# Nanobody substitutions against a ribonuclease P protein

The target is the protein component of ribonuclease P from Actinomycetota, possibly a single domain of it. Ribonuclease P trims the 5′ end of precursor tRNA.

Target sequence: MTRANGVQVQSRDVQRVFDEGRPVHGRRVVVFLASGTGAAAFVAGRKVGNAVTRNRARRILRAAWLEVAPGIGNGHDAVLVAREAIRGAKTQDLVAEMTQLLRGEITHP

Starting nanobody: EVQLVESGGGLVQAGESLRLSCAASGSDSEFLLMGWYRQPPGKQREGVAAIIFDEFISYAESVKGRFAISKANAKNTVYLQMNSLRPEDTAVYYCKVLDLDSFYWGQGTQVTVSS

Predicted complex (target, then binder):
Amino acid sequence: MTRANGVQVQSRDVQRVFDEGRPVHGRRVVVFLASGTGAAAFVAGRKVGNAVTRNRARRILRAAWLEVAPGIGNGHDAVLVAREAIRGAKTQDLVAEMTQLLRGEITHP
Amino acid sequence: EVQLVESGGGLVQAGESLRLSCAASGSDSEFLLMGWYRQPPGKQREGVAAIIFDEFISYAESVKGRFAISKANAKNTVYLQMNSLRPEDTAVYYCKVLDLDSFYWGQGTQVTVSS
């Protein structure tokens, strides 16, 4: 797992986000948000599919998050978990979904 | 609906071992986290060990090298092997699981370590 800025994310950091964070439920993704420094992890479980499908799901989540994250700022750590409905989705579908889900978290400089 | 059943607690002497188990029933859900937490007398609940997404293991610093978390092939049962127990490990131990929608706590099992 890797921070958005390229710094390695430890398993304890992911556990903290799961323990202390709040889930934001979407159709294709669940976003767990906690106070933090802008780190993100991208996760896809066996219900998403085989290894190839899971890798694609993680790539889509990462790409969409990179578009959305600047609007949120760097005060959060996030763990993004793919749901089954992510199969067949495109990055733009996830950008739209994340933007709507995180509307209350968006800040403007 | 997920129900958690913890077992394996008890009273032991310092230096001895215990093995806790936690069986999750009522669901075939894939869990993001299965873990053990403890509440020592008069203190807040604290994390002990967790398996995250069936791949990553986290331990509290105070238990590294003494405690080992593992999961059965059935994946809905998690264990905590507690070796070299100390009086400060005395606590109620809770199992926690997290799925996409909710987290669930077990009822707790008492572990008492006498010196």
């Amino acid at each position: 797992m890797t921070r958005a800025n390229g710094v390695q994310v430890q398993s304890r950091d992911v556990q903290r986000v799961f323990d202390e964070g709040r889930p934001v439920h979407g159709r294709r993704v669940v976003v767990f948000l906690a106070s933090g420094t802008g780190a993100a992890a991208f996760v896809a479980g066996r219900k998403v599919g085989n290894a190839v499908t899971r890798n694609r799901a993680r790539r889509i989540l990462r790409a969409a998050w990179l578009e959305v994250a600047p609007g949120i700022g760097n005060g959060h750590d996030a763990v993004l978990v793919a749901r089954e409905a992510i199969r067949g989705a495109k990055t733009q579908d996830l950008v739209a979904e994340m933007t709507q889900l995180l509307r209350g978290e968006i800040t403007h400089p | 609906e997920v129900q958690l059943v913890e077992s394996g607690g008890g009273l032991v002497q310092a230096g001895e071992s215990l093995r806790l188990s936690c069986a999750a029933s009522g669901s075939d859900s894939e869990f993001l986290l299965m873990g053990w937490y403890r509440q020592p007398p008069g203190k807040q609940r604290e994390g002990v060990a967790a398996i995250i997404f069936d791949e990553f293991i986290s331990y509290a610093e105070s238990v590294k090298g003494r405690f080992a978390i593992s999961k059965a092939n059935a994946k809905n049962t998690v264990y905590l092997q507690m070796n070299s127990l100390r009086p400060e490990d005395t606590a109620v131990y809770y199992c926690k699981v997290l799925d996409l929608d909710s987290f669930y706590w077990g009822q707790g099992t008492q572990v008492t370590v006498s010196s």

The target's site combines a helical stretch (S11, R12, V14, Q15, F18, D19) with strand residues (H25, V30, F32, V43, V79, V81). Around them lie M1, G45 and the basic R46, K47 and R83. Both chains are numbered sequentially, without an antibody numbering scheme.

All structures and binding outcomes here are computed predictions, not measurements. Each variant is compared with the parent sequence, the best design up to that point.

## I52Y

The binder's I52, in CDR2, packs against target V14, Q15 and F18. Tyrosine here gives a predicted loss, and the variant has no reliable pose. The ring may be too bulky to fit against the helix.

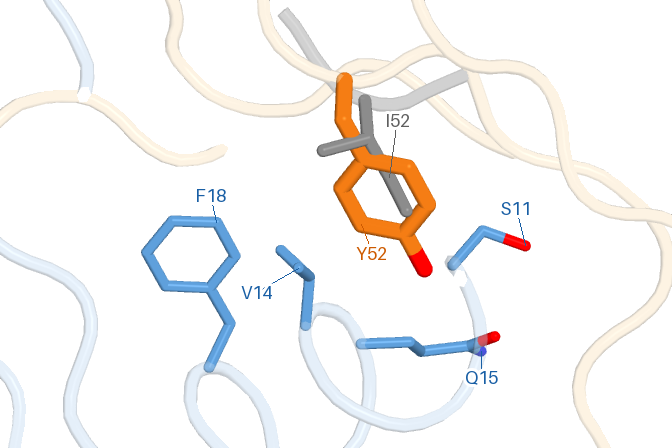
I52Y near target S11, V14, Q15 and F18, with the old side chain gray, the new one orange and target residues blue. Here and below, any dashes link polar atoms that lie close in one sampled model; the text goes by what most predictions agree on, which may be fewer bonds.

## D101K

In the binder's CDR3, D101 only grazes target H25. The lysine variant scores below the parent and cannot be placed with confidence. So faint an original contact does not explain the result.

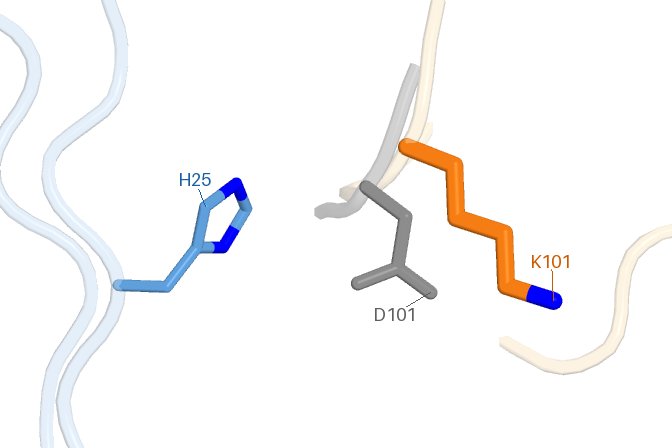
D101K beside target H25.

## L32T

The nanobody's L32, in CDR1, rests on the hydrophobic cluster of target F18, F32 and V81. The predicted effect of threonine is negative, with no dependable pose. A shorter, more polar side chain probably leaves this cluster poorly covered.

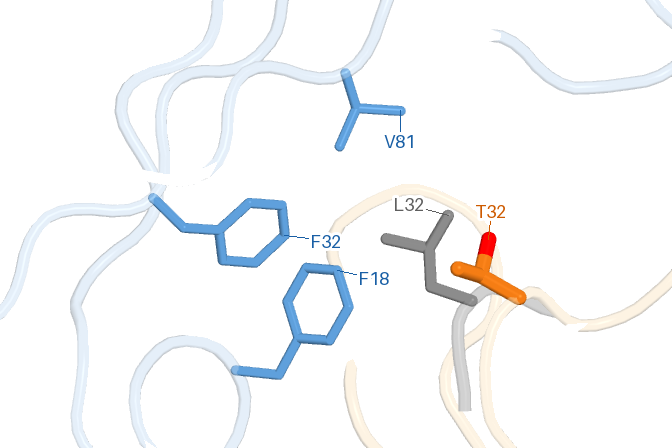
L32T laid onto the parent's pose, with target F18, F32 and V81.

## L33T

Next in CDR1, the binder's L33 also lies against target F18. Threonine is inferior by the score, and its binding mode is uncertain. Leucine's reach and greasy tip likely matter for covering the aromatic ring.

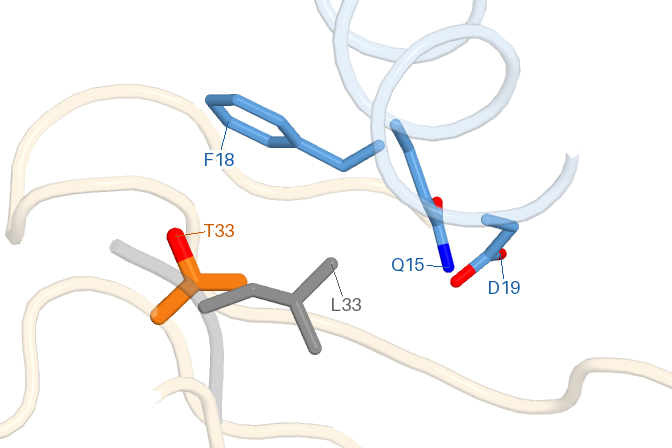
L33T laid onto the parent's pose, with target Q15, F18 and D19.

## I52R

Arginine replaces the CDR2 isoleucine that meets target V14, Q15 and F18. The predicted loss is large, and no trustworthy pose emerges. Together with I52Y, this suggests a tight, largely nonpolar space where burying a charge is especially costly.

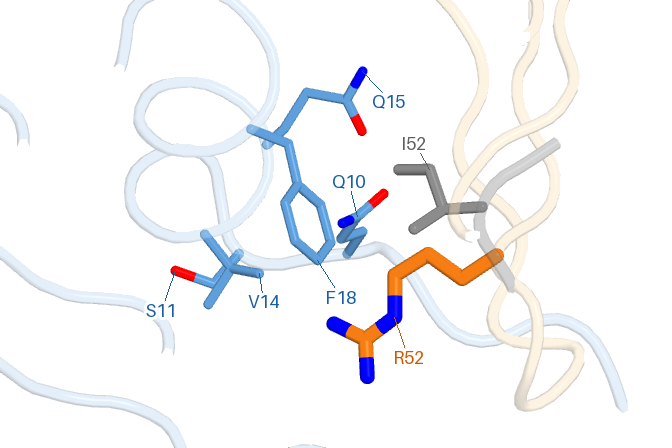
I52R among target Q10, S11, V14, Q15 and F18.

## D101R

The binder's D101, at the fringe of target H25, becomes arginine. The variant scores level with the parent and is not kept. Arginine likewise just brushes H25, while binder L33, I52 and F53 trade some packing contacts. Positive charge alone therefore seems not to explain D101K.

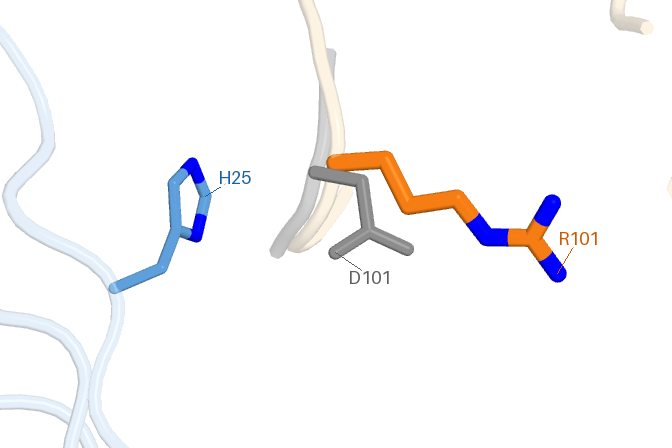
D101R beside target H25.

## L98P

L98, in the binder's CDR3, packs against target F18 and F32. Proline brings a predicted loss and leaves the pose unresolved. It offers less hydrophobic reach and constrains the backbone, and either could disturb the fit against these rings.

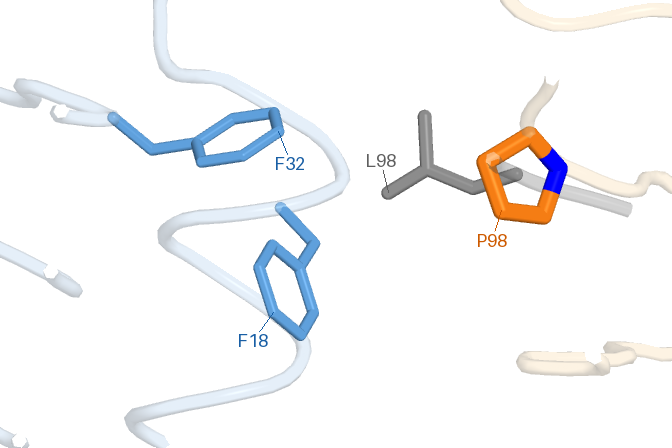
L98P laid onto the parent's pose, with target F18 and F32.

## L100N

The binder's L100, also in CDR3, contacts target V30 and R83, and its backbone hydrogen-bonds to H25. With asparagine, the predicted effect is negative.

N100 keeps none of these contacts and only skims target K47. Binder L32 also loses target F18, and binder F53 loses target G45. A small amide is probably a poor partner for this valine-lined surface.

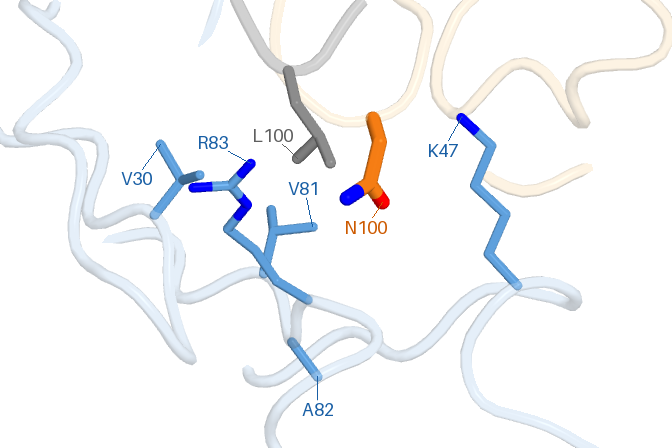
N100, from L100N, near target V30, K47, V81, A82 and R83.

## F56W

In CDR2, the binder's F56 lies on target M1 and S11. Tryptophan makes no clear predicted difference, so phenylalanine stays. W56 touches target S11 and V14 but leaves M1, and binder F53 loses target A44 and G45. The bigger ring seems to exchange contacts without improving the fit.

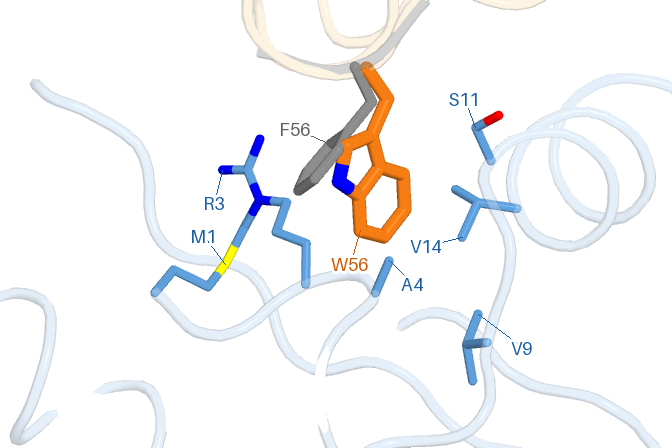
F56W with target M1, V9, S11 and V14.

## A50Q

A50, in the binder's CDR2, has only marginal contact with target Q15. The glutamine variant is inferior by the score and lacks a convincing pose. Alanine's small size may be what lets the helix approach closely.

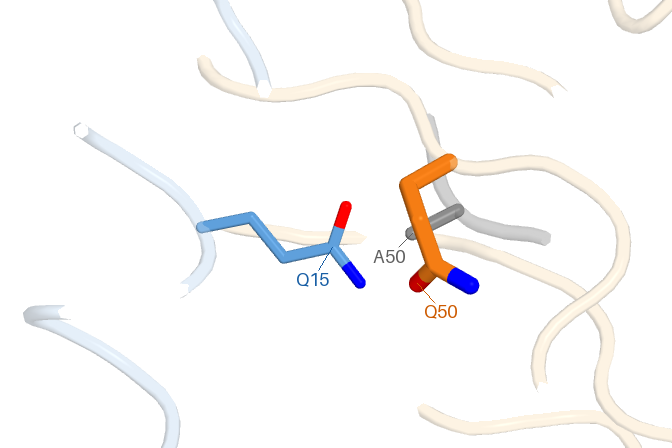
A50Q beside target Q15.

## F56M

Methionine takes the place of binder F56, which contacts target M1 and S11. The result is a predicted gain, and this variant becomes the parent sequence.

M56 keeps both contacts and adds target V14. Its flexible, unbranched chain can plausibly reach all three, whereas each aromatic ring reaches only part of the pocket.

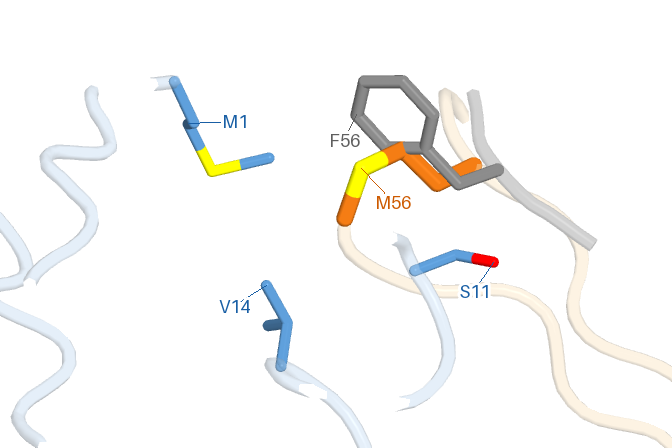
F56M with target M1, S11 and V14.

## L100I

In the new parent, binder L100 packs on target V30 and V81 and makes a backbone hydrogen bond to H25. Isoleucine scores above it and is carried forward.

I100 keeps both valines and adds target R83, while binder D101 forms a salt bridge with that arginine. The H25 bond disappears, as does binder F103's contact with target F18. Branching nearer the backbone may settle the loop toward R83 while preserving hydrophobic cover.

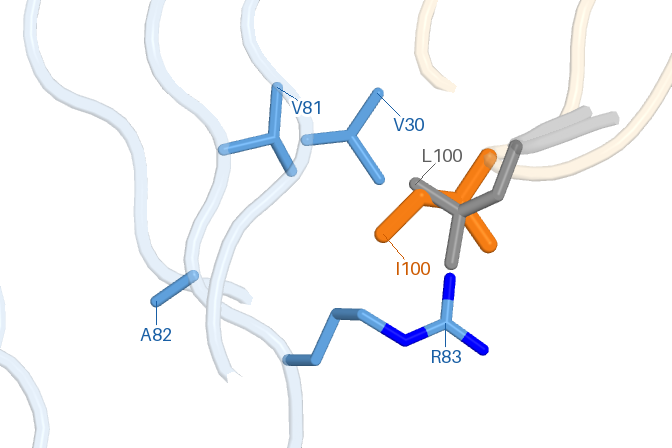
L100I with target V30, V81, A82 and R83.

## D101Y

The binder's D101 now pairs with target R83. Changing it to tyrosine has a negative predicted effect.

Y101 hydrogen-bonds to R83 but cannot match its charge. Binder I100 gains a backbone bond to target H25 and loses V81. Losing the salt bridge is a likely cost, one that the neutral D101R variant did not face because its parent lacked that pair.

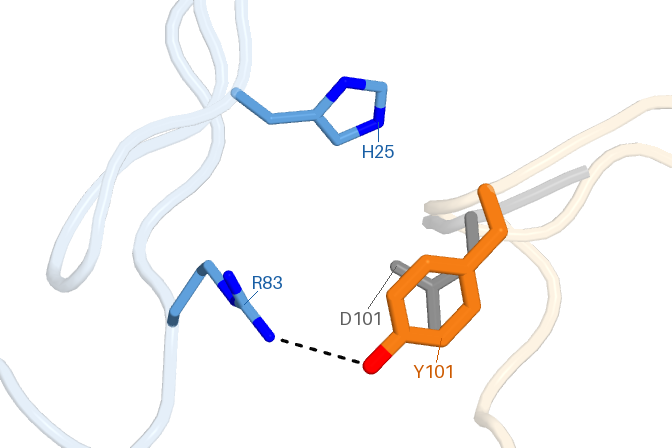
D101Y with target H25 and R83.

## M56I

Binder M56, touching target S11 and V14 in this parent's model, becomes isoleucine. The variant scores far below the parent.

I56 retains only S11. Since phenylalanine and tryptophan are tolerated, hydrophobicity alone seems insufficient: a short side chain branched next to the backbone probably lacks the reach or shape.

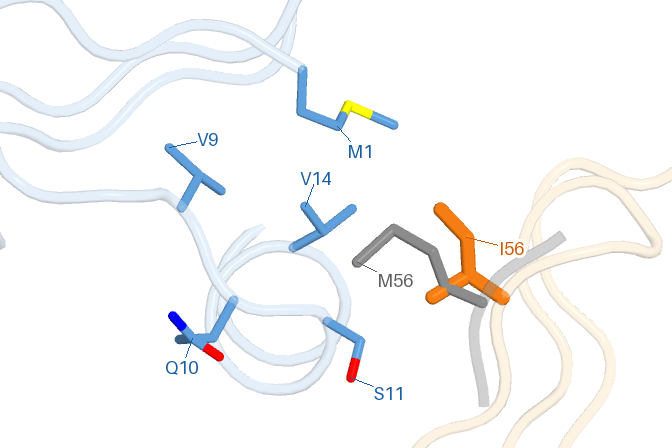
M56I near target M1, V9, S11 and V14.

## E30W

In CDR1, the binder's E30 contacts target G45 and R46 and hydrogen-bonds to the R46 backbone. Tryptophan is superior by the score and joins the parent sequence.

W30 gives up R46 and packs on target V43 and G45, while binder D28 gains a salt bridge with target K47. Glycine's lack of a side chain may let the indole lie flat. The benefit could come from this packing, the new charge pair or both.

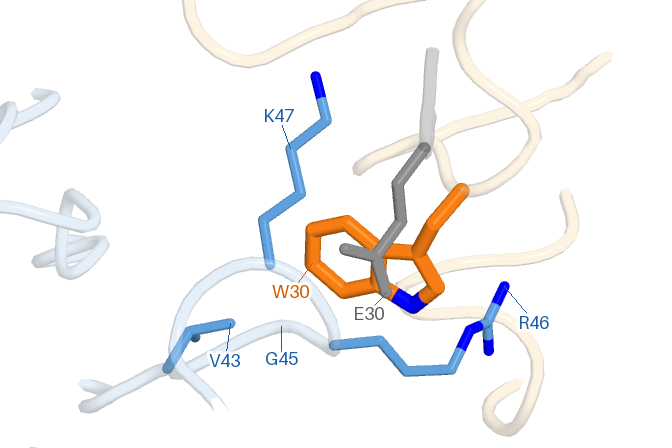
E30W with target V43, G45, R46 and K47.

## F53L

The binder's F53, in CDR2, spans target M1, V14, F18 and V43. Leucine leaves the prediction essentially unchanged and is not adopted.

L53 holds only F18 and V43, but binder I52 picks up target F18 and binder M56 picks up target V14. These neighbors appear to compensate for the smaller side chain.

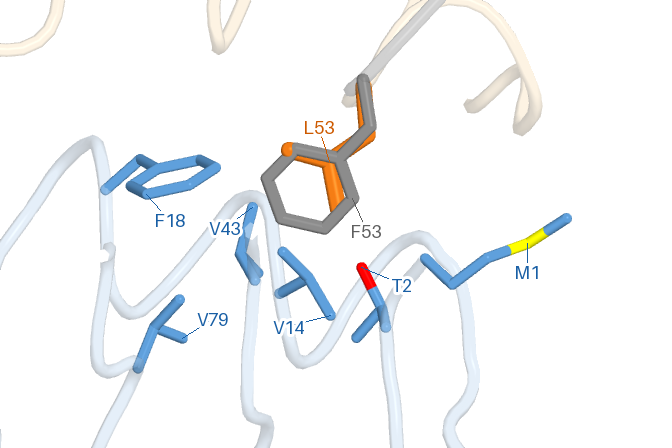
F53L with target M1, V14, F18 and V43.

## S58R

S58, in the binder's CDR2, sits against target S11 and hydrogen-bonds to Q15. Arginine produces a large predicted loss.

R58 keeps those contacts and adds packing on target R12 and Q15. However, binder Y37 loses its hydrogen bond to target Q15, and binder I52 loses target S11 and V14. The long side chain probably crowds the helix and places like charge beside R12, so its extra contacts come at its neighbors' expense.

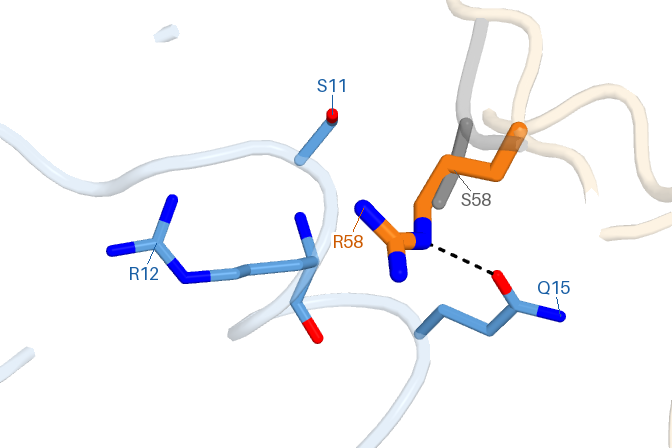
S58R with target S11, R12 and Q15.

## I100H

Histidine replaces binder I100, which covers target V30, V81 and R83. The predicted effect is strongly negative.

H100 packs on R83 and hydrogen-bonds to it, but leaves both valines. Binder D101 loses its salt bridge and binder W30 loses target V43. New contacts from binder D101 and F103 to target H25 and F18 do not make up for this. As with asparagine, a polar group seems ill suited to the valine patch.

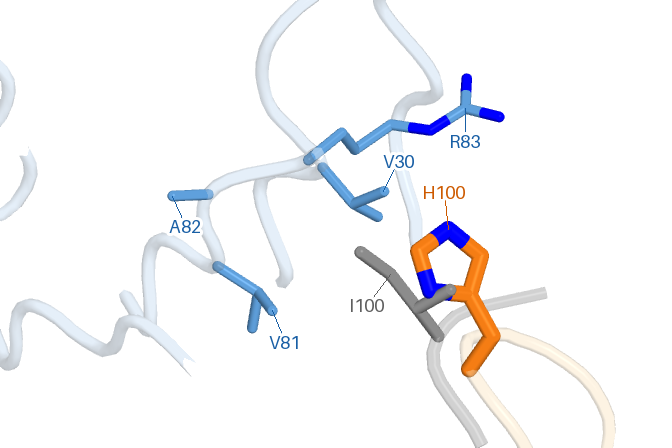
I100H with target V30, V81, A82 and R83.

## I57L

The binder's I57, in CDR2, hydrogen-bonds to target S11 through its backbone. Leucine scores about the same, and the parent is retained. The bond persists, as expected for a contact that does not use the side chain.

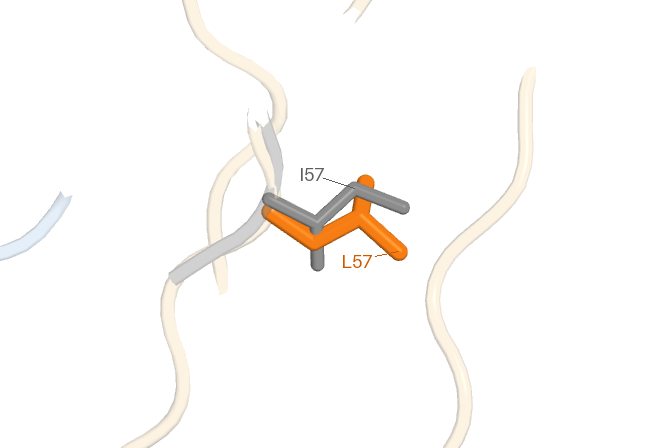
I57L, with no target residue close enough to be drawn.

## The design with E30W+F56M+L100I

The best design overall carries E30W+F56M+L100I. It scores far above the starting nanobody, and its interface is predicted with confidence.

Final sequence: EVQLVESGGGLVQAGESLRLSCAASGSDSWFLLMGWYRQPPGKQREGVAAIIFDEMISYAESVKGRFAISKANAKNTVYLQMNSLRPEDTAVYYCKVLDIDSFYWGQGTQVTVSS

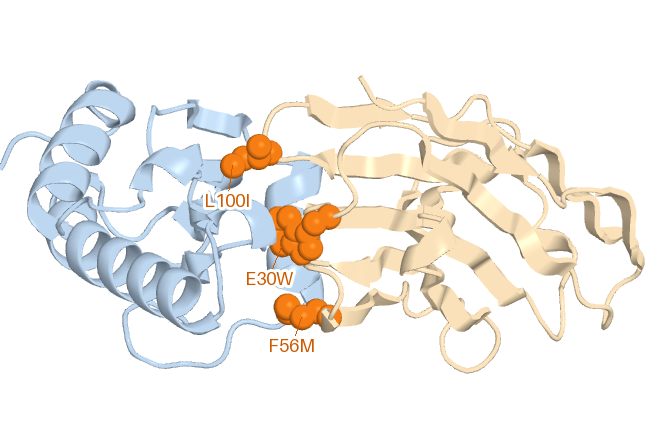
The final complex, with the target pale blue, the binder pale orange and side chains that differ from the start as orange spheres.

## What this target wants from a binder

The predictions favor a hydrophobic center over target F18, F32 and V81, supplied by binder L32, L33 and L98. Threonine at 32 or 33 and proline at 98 are disfavored.

Along the target helix, the models prefer close-fitting binder residues: small A50 and S58, and compact, nonpolar I52. Long or bulky replacements at these positions all bring predicted losses. Binder position 56 does best with flexible methionine, tolerates aromatics and fares badly with isoleucine. Leucine is an acceptable alternative at binder positions 53 and 57.

At the edges, the predictions favor binder W30 over target V43 and G45, and an aliphatic residue at 100, preferably isoleucine, over target V30 and V81. Asparagine and histidine at 100 are best avoided.

Polar contacts frame this packing in the final model. Binder D28 and D101 pair with target K47 and R83, and binder K96 pairs with target D19. Framework Y37 hydrogen-bonds to target Q15 and D19, and binder S58 to Q15. Of these binder residues, only D101 and S58 are tested by substitution, and the predictions favor keeping both. An added contact appears to be worth little if it displaces the hydrophobic packing or charge pairs around it.